# Reviewing a two-helix contact surface on a HAD-IIIA family hydrolase

The target is a HAD-IIIA family hydrolase from an Ignavibacteria bacterium.

Target sequence: MKIKLLAMDVDGTLTNRSVYYSNRGEELKRFNVHDGMGITLLHQSGIQTLIISSDPSDIPTRRVEKLGVTYQIIGAKRKFLKLQNLLQEIGIAPEEVAYIGDDVNDLEVIDYVGFSAAPKDATETVRNKVDYVLDYEAGGGAVRQLCELILLAQDKPIILEYKE

Starting binder, 82 residues: QPRGFRSYLSKENRRRYKRIIRAVRKLGSPELRERFFVILIAFFDKFFEPKPRELSREEFNREFSKLLDRLERLLEEAERRQ

Backbone model:
Amino acid sequence: MKIKLLAMDVDGTLTNRSVYYSNRGEELKRFNVHDGMGITLLHQSGIQTLIISSDPSDIPTRRVEKLGVTYQIIGAKRKFLKLQNLLQEIGIAPEEVAYIGDDVNDLEVIDYVGFSAAPKDATETVRNKVDYVLDYEAGGGAVRQLCELILLAQDKPIILEYKE
Amino acid sequence: QPRGFRSYLSKENRRRYKRIIRAVRKLGSPELRERFFVILIAFFDKFFEPKPRELSREEFNREFSKLLDRLERLLEEAERRQ
């Protein structure tokens, strides 16, 4: 077993970095259904997932619930420390983690995990540090591509198995 | 405190690894990038299953250097074809 956990940021990874504000604050983020299916395919193959976000809003938690994401870390000021603590608790080595992120607050995690990737529109600093720059933009299929790469590398199917 | 594998790399191996990653990205071949990823993951599988191996830093860097040799040969083949 190689990668046991895919950890992902929300803004600029699962979303296109756009947020919609009203007089009541942040109301909407845009997610991609292909990314959602990628996460489903990982779970089907026994690979767990983590959403880790510095955003304290309820929106990431709603996405976690919709997709059945295994773990969530919400409102993290320093993602690295929160991730490190979680991995110790669940017994996963950092080398067994893939991470996708897009900005400078991801750099500590990128250096820590076994495999790191970035969407093609991540900042230049991040693109120069990750192991793999993906062919898709954030919120535009980058997470889906990484899911498929992990499945391919681990001889797992990219075929949806229906339960009923 | 668990540490990422990059903290165990010698300066030479870290430099070689960074150079390889950048070269793979510049070539742009999807097949090359996928082969690079598969090879890298297989290396970690060898050393972390069924349990993390107890290698000295020197032993780990010798094994990592063999991985880098393989990846460099893959890049040389790809560059000749491109």
């Amino acid at each position: 077993m190689k990668i046991k956990l895919l950890a992902m940021d929300v803004d600029g990874t699962l979303t296109n970095r756009s947020v919609y504000y009203s007089n009541r604050g942040e109301e909407l983020k845009r997610f991609n259904v292909h990314d959602g299916m990628g996460i489903t395919l990982l779970h089907q193959s026994g690979i767990q997932t983590l959403i880790i976000s510095s955003d304290p809003s309820d929106i990431p938690t709603r996405r976690v619930e919709k997709l059945g994401v295994t773990y969530q870390i919400i409102g993290a000021k320093r993602k690295f420390l929160k991730l490190q603590n979680l991995l110790q608790e669940i017994g996963i080595a950092p080398e067994e983690v893939a991470y996708i992120g897009d900005d400078v607050n991801d750099l500590e995690v990128i250096d820590y995990v076994g495999f790191s990737a970035a969407p093609k529109d991540a900042t230049e600093t991040v693109r120069n540090k990750v192991d793999y720059v993906l062919d898709y933009e954030a919120g535009g299929g980058a997470v889906r591509q990484l899911c498929e790469l992990i499945l391919l590398a681990q001889d797992k199917p990219i075929i949806l198995e229906y339960k009923e | 405190q668990p540490r990422g594998f990059r903290s165990y790399l010698s300066k030479e191996n870290r430099r070689r690894y960074k150079r390889i990653i950048r070269a793979v990205r510049k070539l742009g071949s999807p097949e090359l990038r996928e082969r690079f990823f598969v090879i890298l993951i297989a290396f970690f599988d060898k050393f972390f299953e069924p349990k993390p191996r107890e290698l000295s830093r020197e032993e780990f860097n010798r094994e990592f250097s063999k991985l880098l040799d393989r990846l460099e040969r893959l890049l040389e083949e790809a560059e000749r074809r491109q």

None of these binders has been made or tested in a laboratory; the structures are computed, and every effect on binding is a prediction.

## Met1, the 127–133 stretch and Asp111

The first variant carried Phe44→Tyr, near the end of binder helix 2. In the starting design, Phe44 made only slight contact with the target's Gly114. Predicted affinity was lower, and the starting design remained the current lead. The model did not settle on a reliable arrangement for the tyrosine variant, so its contacts cannot be read. Tyrosine adds a polar hydroxyl to an otherwise similar ring, but the contacts do not show why that should matter here.

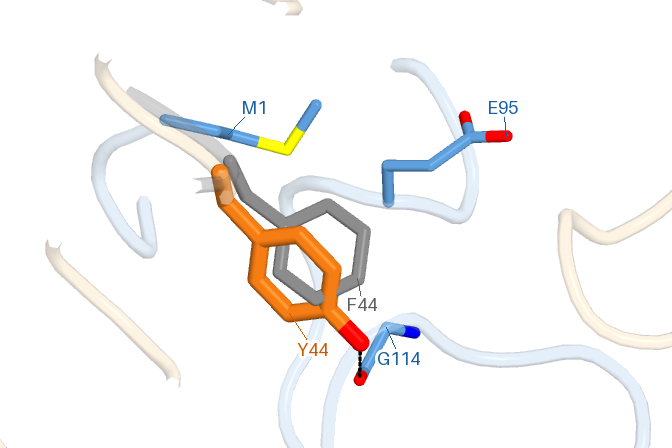
Phe44→Tyr, with the old side chain in gray, the new one in orange and the target's Met1, Glu95 and Gly114 in blue. These views use one predicted model apiece and draw its polar contacts as dashes; the text goes by what most predictions agree on, which may be fewer bonds.

Next came Arg25→Asn, near the end of binder helix 1. The arginine side chain hydrogen-bonded to target Asn128 and to the backbone of Arg127, and lay against Val133. The mutation is predicted to be advantageous, and this variant became the current lead. Asn25 instead hydrogen-bonded through its side chain to the backbone of Asp131 and Val133, and rested against Tyr132 and Val133. A likely reason is charge: this part of the target includes Arg127 and Lys129, and asparagine removes a positive charge from their neighborhood.

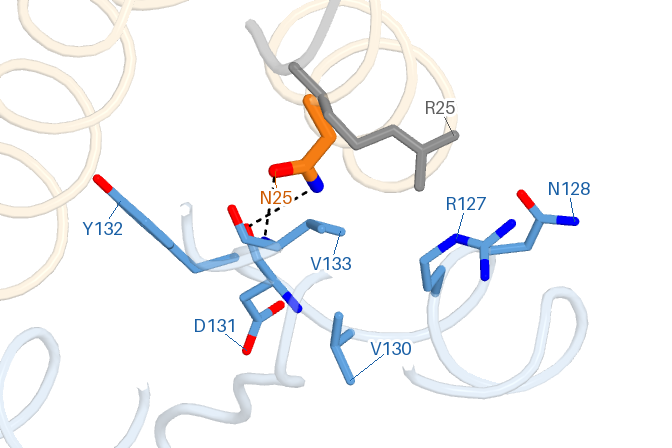
Arg25→Asn, with target residues Arg127, Asn128, Val130, Asp131, Tyr132 and Val133.

Arg6→Lys was then tried in the binder's N-terminal loop. Arg6 formed a salt bridge with target Asp131, lay against Asp111, and hydrogen-bonded through its side chain to the backbone of Asp111 and Val113. The swap is expected to reduce affinity greatly, so the lead stood. No dependable bound structure emerged for the variant. Lysine keeps the positive charge but has fewer hydrogen-bonding groups than arginine, which may be why it could not stand in for it in this background.

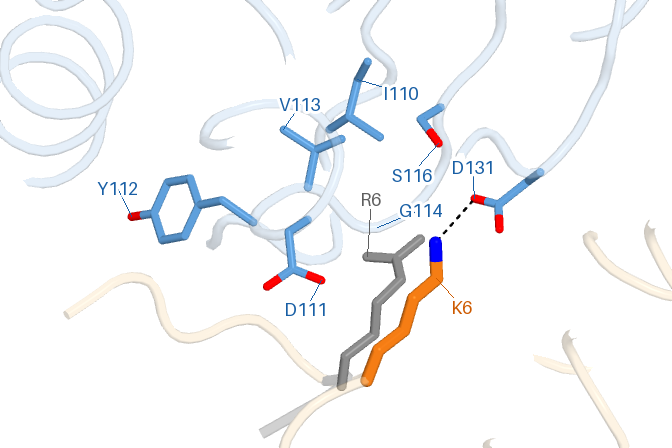
Arg6→Lys, with target residues Ile110, Asp111, Tyr112, Val113, Gly114, Ser116 and Asp131.

## Helix 2 along Glu95, Phe115 and Leu149

At the end of helix 2, Phe48→Leu replaced an aromatic side chain that lay against target Glu95. Predicted affinity was essentially unchanged, and the lead was kept. Leu48 still rested against Glu95. Both side chains are hydrophobic, so the smaller one probably preserved enough of the same contact.

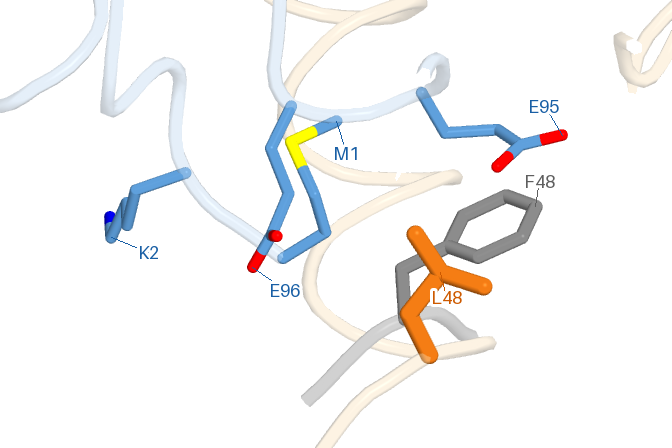
Phe48→Leu, with target residues Met1, Lys2, Glu95 and Glu96.

Leu40→Trp enlarged a side chain in the middle of helix 2, where the leucine packed against target Phe115. This was predicted to be tolerated, with no real gain or loss, and it was not carried forward. Trp40 still met Phe115 and also reached Gly114, while binder Tyr17 gained a contact with Asp131. The larger aromatic surface seems to fit beside Phe115, but the extra contact brought no predicted advantage.

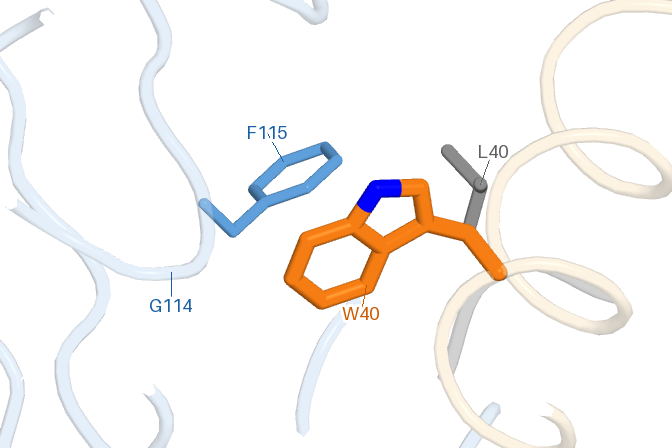
Leu40→Trp, with target residues Gly114 and Phe115.

Glu34→Lys reversed a charge near the start of helix 2. Glu34 had rested against target Leu149 and Leu152. The prediction barely moved, and the current lead stayed in place. Lys34 kept its contact with Leu152 but lost the one with Leu149, and binder Val38 no longer packed against Ala153. Because the leucines carry no charge, reversing the sign here may have cost little.

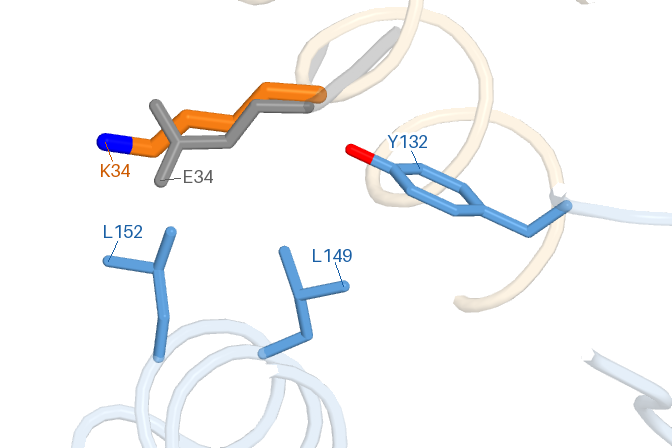
Glu34→Lys, with target residues Tyr132, Leu149 and Leu152.

## The N-terminal loop and the start of helix 2

Phe5→Lys returned to the N-terminal loop. Phe5 hydrogen-bonded through its own backbone to target Glu95, while its ring packed against Glu95 and Gly114. The mutation is predicted to be strongly damaging and was dropped. The variant gave no trustworthy binding arrangement. Losing the aromatic, hydrophobic surface is the likeliest cause; a positive charge near Glu95 evidently did not make up for it in the prediction.

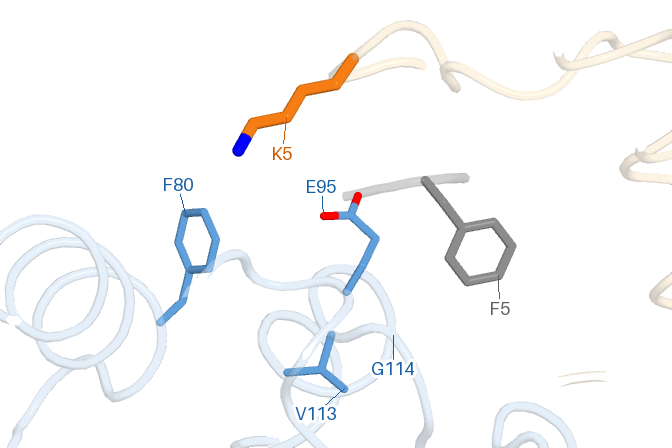
Phe5→Lys, laid onto the earlier design's pose, with target residues Phe80, Glu95, Val113 and Gly114.

Arg33→Phe exchanged charge for aromatic bulk near the start of helix 2. Arg33 formed a salt bridge with target Asp135, hydrogen-bonded through its side chain to the backbone of Val133, and packed against Tyr132. Predicted affinity fell, and Arg33 was retained in the lead. Phe33 did pack against Phe115, Tyr132 and Leu149; elsewhere, binder Gln1 gained a hydrogen bond to Asn85 and Phe44 a contact with Gly114. These additions apparently did not repay the loss of charge pairing with Asp135.

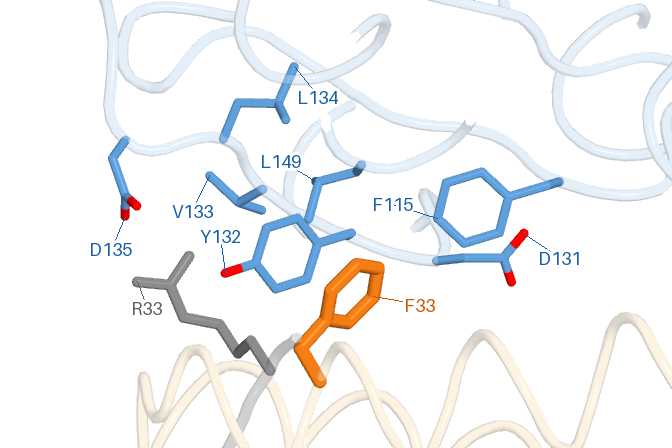
Arg33→Phe, with target residues Phe115, Asp131, Tyr132, Val133, Leu134, Asp135 and Leu149.

Pro30→Arg changed the first residue of helix 2, where the proline only grazed target Tyr132 and Asp135. It is expected to enhance affinity, and the variant, which also carried Asn25, became the current lead. Arg30 packed against Gln145, and binder Arg33 gained a hydrogen bond to Tyr132. The longer side chain probably helps by reaching a part of the target that proline could not.

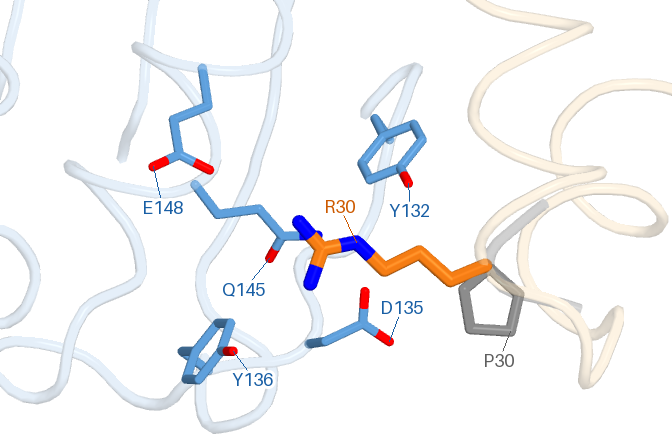
Pro30→Arg, with target residues Tyr132, Asp135, Tyr136, Gln145 and Glu148.

## Asp111, Met1 and the ends of the binder's helices

With Asn25 and Arg30 in place, Arg6→Lys was tried again. Arg6 still had its salt bridge to target Asp131, its contact with Asp111, and its side-chain hydrogen bonds to the backbone of Asp111 and Val113. A large drop in affinity was again predicted, and the lead kept its arginine. This time a structure could be read: Lys6 held the salt bridge but lost every contact with Asp111 and Val113. Binder Pro2, Arg33 and Asp45 also lost contacts, while Ile21 gained one with Asp131. The result fits the idea that charge alone does not replace arginine's hydrogen bonding in this background.

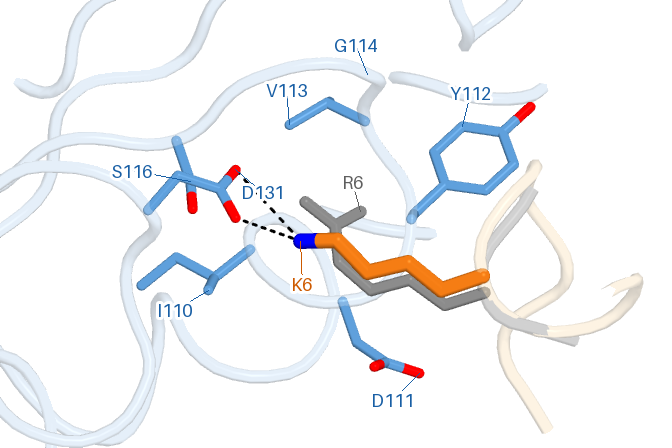
Arg6→Lys on the design carrying Asn25 and Arg30, with target residues Ile110, Asp111, Tyr112, Val113, Gly114, Ser116 and Asp131.

Phe44→Leu came next. In the current lead, Phe44 packed against target Met1 and shared a backbone-to-backbone hydrogen bond with it. The change was predicted to be neutral, and the lead did not change. Leu44 moved its contact to Gly114, the hydrogen bond to Met1 disappeared, and binder Phe48 also lost touch with Met1. Leucine's hydrophobic side chain may suffice at this edge of the interface.

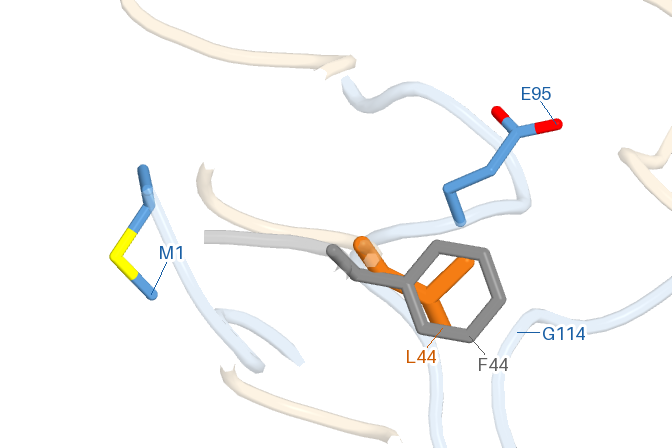
Phe44→Leu, with target residues Met1, Glu95 and Gly114.

A triple variant, Arg3→Tyr/Asn25→Lys/Glu49→Trp, altered three separate places. Arg3, in the N-terminal loop, came only lightly near target Pro94, Glu95 and Tyr112. Asn25 packed against Tyr132 and Val133 and hydrogen-bonded through its side chain to the backbone of Val133. Glu49, just after helix 2, hydrogen-bonded to the backbone of Lys2 but sat near the like-charged Glu96. Together the mutations lowered predicted affinity, and the lead was left as it was. Tyr3 still made only light contact, Lys25 hydrogen-bonded to the backbone of Arg127, Asn128 and Val130, and Trp49 packed against Met1. Pro2 lost its contact with Pro94, and Arg33 its hydrogen bond to Tyr132. Lys25 restored a positive charge near Arg127, a plausible contributor, but the three effects cannot be separated.

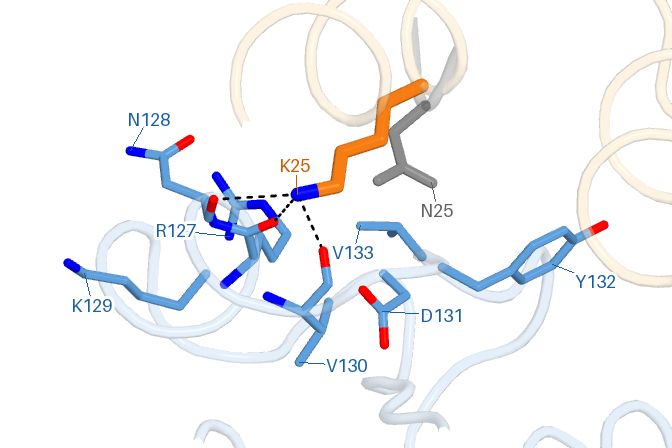
Asn25→Lys from the triple variant, with target residues Arg127, Asn128, Lys129, Val130, Asp131, Tyr132 and Val133.

## Helix 1 at Asp131 and helix 2 at Met1

Ile21→Met sat in the second half of helix 1, where the isoleucine only brushed target Lys129, Val130 and Asp131. It was predicted to make almost no difference, so Ile21 stayed. Met21 packed against Asp131, binder Tyr17 did the same, and Asn25 gained a hydrogen bond to the backbone of Asp131; Arg33 lost its bond to Tyr132. Exchanging one uncharged, hydrophobic side chain for another appears to be a mild change here.

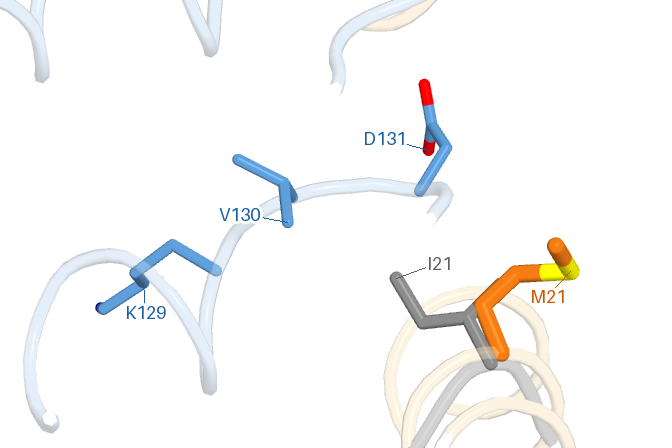
Ile21→Met, with target residues Lys129, Val130 and Asp131.

Phe44→Trp tested a larger aromatic residue where Phe44 packed against target Met1 and shared a backbone-to-backbone hydrogen bond with it. Predicted affinity held level, and the phenylalanine was kept. Trp44 preserved both interactions and added a contact with Glu95. Its added surface may simply lie where little more can be gained.

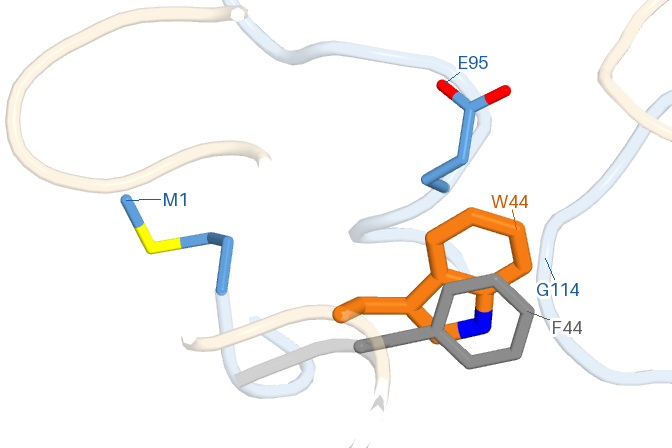
Phe44→Trp, with target residues Met1, Glu95 and Gly114.

Another triple variant combined Ile21→Lys/Asn25→Arg/Arg30→Lys. Ile21 had slight contact with target Lys129, Val130 and Asp131; Asn25 lay against Tyr132 and Val133 with a side-chain hydrogen bond to the backbone of Val133; Arg30 packed against Gln145. The combination is predicted to be damaging, and none of it was carried forward. Lys21 did form a salt bridge with Asp131, but Arg25 again sat near the like-charged Arg127, Lys30 had no lasting contact, and Phe44 let go of Met1. Restoring Arg25 may have contributed, since replacing it had helped earlier, but the share of each mutation is unknown.

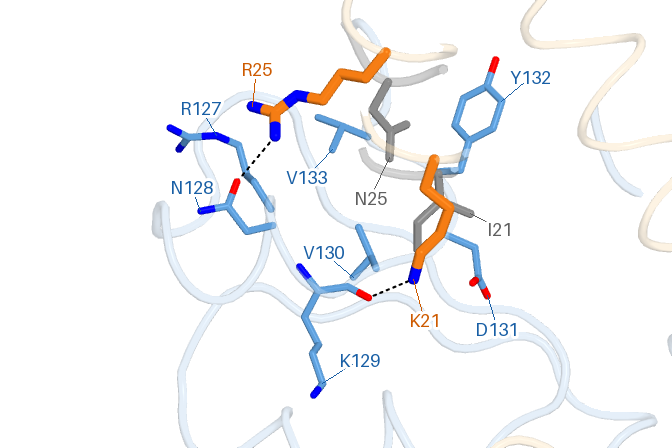
Ile21→Lys/Asn25→Arg from the triple variant, with target residues Arg127, Asn128, Lys129, Val130, Asp131, Tyr132 and Val133.

## The acidic residues and the hydrophobic face of helix 2

Gln1→Ser/Arg6→Lys/Phe37→Met changed two loop residues and one on helix 2. Gln1 hydrogen-bonded to target Gln88. Arg6 had its salt bridge to Asp131 and its contacts with Asp111 and Val113, while Phe37 packed against Phe115, Tyr132, Leu149 and Ala153. Predicted affinity was much higher, and this triple variant became the current lead. Ser1 made no lasting contact. Lys6 kept the salt bridge and its packing against Asp111, and Met37 gave up Ala153 but touched Asp131. Ile21 and Asn25 also gained interactions with Asp131, and Arg30 moved from Gln145 to Asp135. Arg6→Lys had been harmful alone, so the gain probably depends on the other mutations or on the combination; no variant separates them.

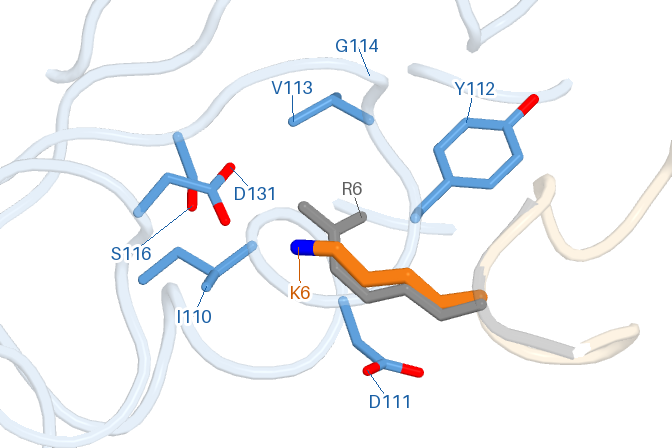
Arg6→Lys from the triple variant, with target residues Ile110, Asp111, Tyr112, Val113, Gly114, Ser116 and Asp131.

Val38→Thr changed the middle of helix 2, where Val38 packed against target Leu152 and Ala153. A severe loss of affinity was predicted, and valine remained in the lead. Thr38 had no lasting contact. Binder Met37 lost Asp131, Ile41 lost Leu149, and Asp45 lost its hydrogen bond to the backbone of Met1, although Arg33 and Glu34 each gained a contact. Threonine is close to valine in size but carries a polar hydroxyl, which probably suits this hydrophobic patch poorly.

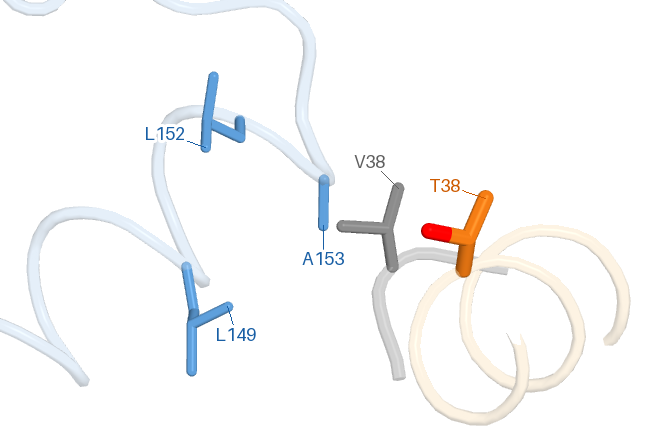
Val38→Thr, with target residues Leu149, Leu152 and Ala153.

Glu34→His followed, at a position making only light contact with target Tyr132, Leu149 and Leu152. It is expected to reduce affinity sharply and was not adopted. The model offered no reliable arrangement for His34, and the earlier contacts do not explain so large a loss, especially as lysine had been tolerated here in an earlier background.

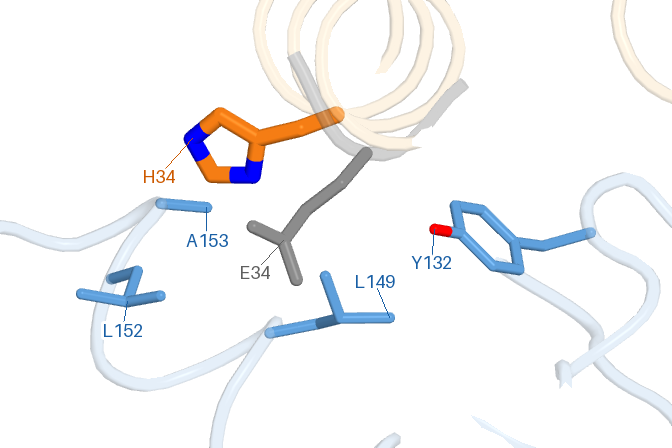
Glu34→His, with target residues Tyr132, Leu149, Leu152 and Ala153.

The best design overall is therefore the one carrying Gln1→Ser/Arg6→Lys/Arg25→Asn/Pro30→Arg/Phe37→Met, with predicted affinity far above that of the starting binder.

Final binder sequence: SPRGFKSYLSKENRRRYKRIIRAVNKLGSRELRERFMVILIAFFDKFFEPKPRELSREEFNREFSKLLDRLERLLEEAERRQ

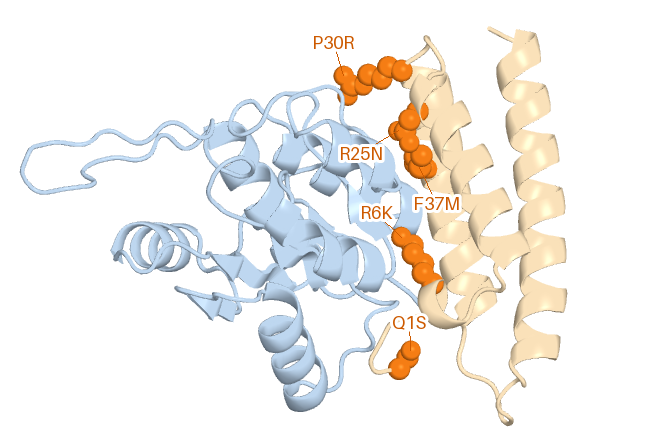
The whole final complex, with the target in pale blue, the binder in pale orange and the side chains that differ from the start as orange spheres.

## What this target wants from a binder

The predictions favor a positive charge at binder position 6, facing the target's Asp111 and Asp131. Arginine was much the better choice when this position changed alone; lysine appears in the best design only alongside Ser1 and Met37, so it should not be treated as a free substitution. Position 5 favors an aromatic residue against Glu95 and Gly114, where lysine was strongly disfavored.

At position 25, a small polar asparagine that bonds to the target's backbone near Asp131 and Val133 is preferred to arginine. Lysine fared poorly only as part of a triple variant, but the general caution is against adding positive charge near Arg127 and Lys129. Positive charge belongs instead near Asp135: Arg33 pairs with it and outperformed phenylalanine, while Arg30 improved on proline and, in the final model, also forms a salt bridge with Asp135.

The middle of helix 2 calls for hydrophobic side chains. Val38 should stay nonpolar against Leu152 and Ala153. Met37 suits the surface around Phe115, Tyr132 and Leu149 in the best design, though its own contribution is unproven. Positions 40, 44 and 48 tolerated changes of hydrophobic size without predicted gain, but tyrosine at 44 was unfavorable. Position 21 accepted methionine; lysine there was tested only in a losing combination. Position 34 deserves care, because lysine was tolerated and histidine was not, in different backgrounds.

Arg14 with Asp111, Ile41 in the hydrophobic patch, and Asp45 with Met1 and Lys2 also make contacts in the final model. They were never varied, so keeping them is a sensible default rather than a tested lesson.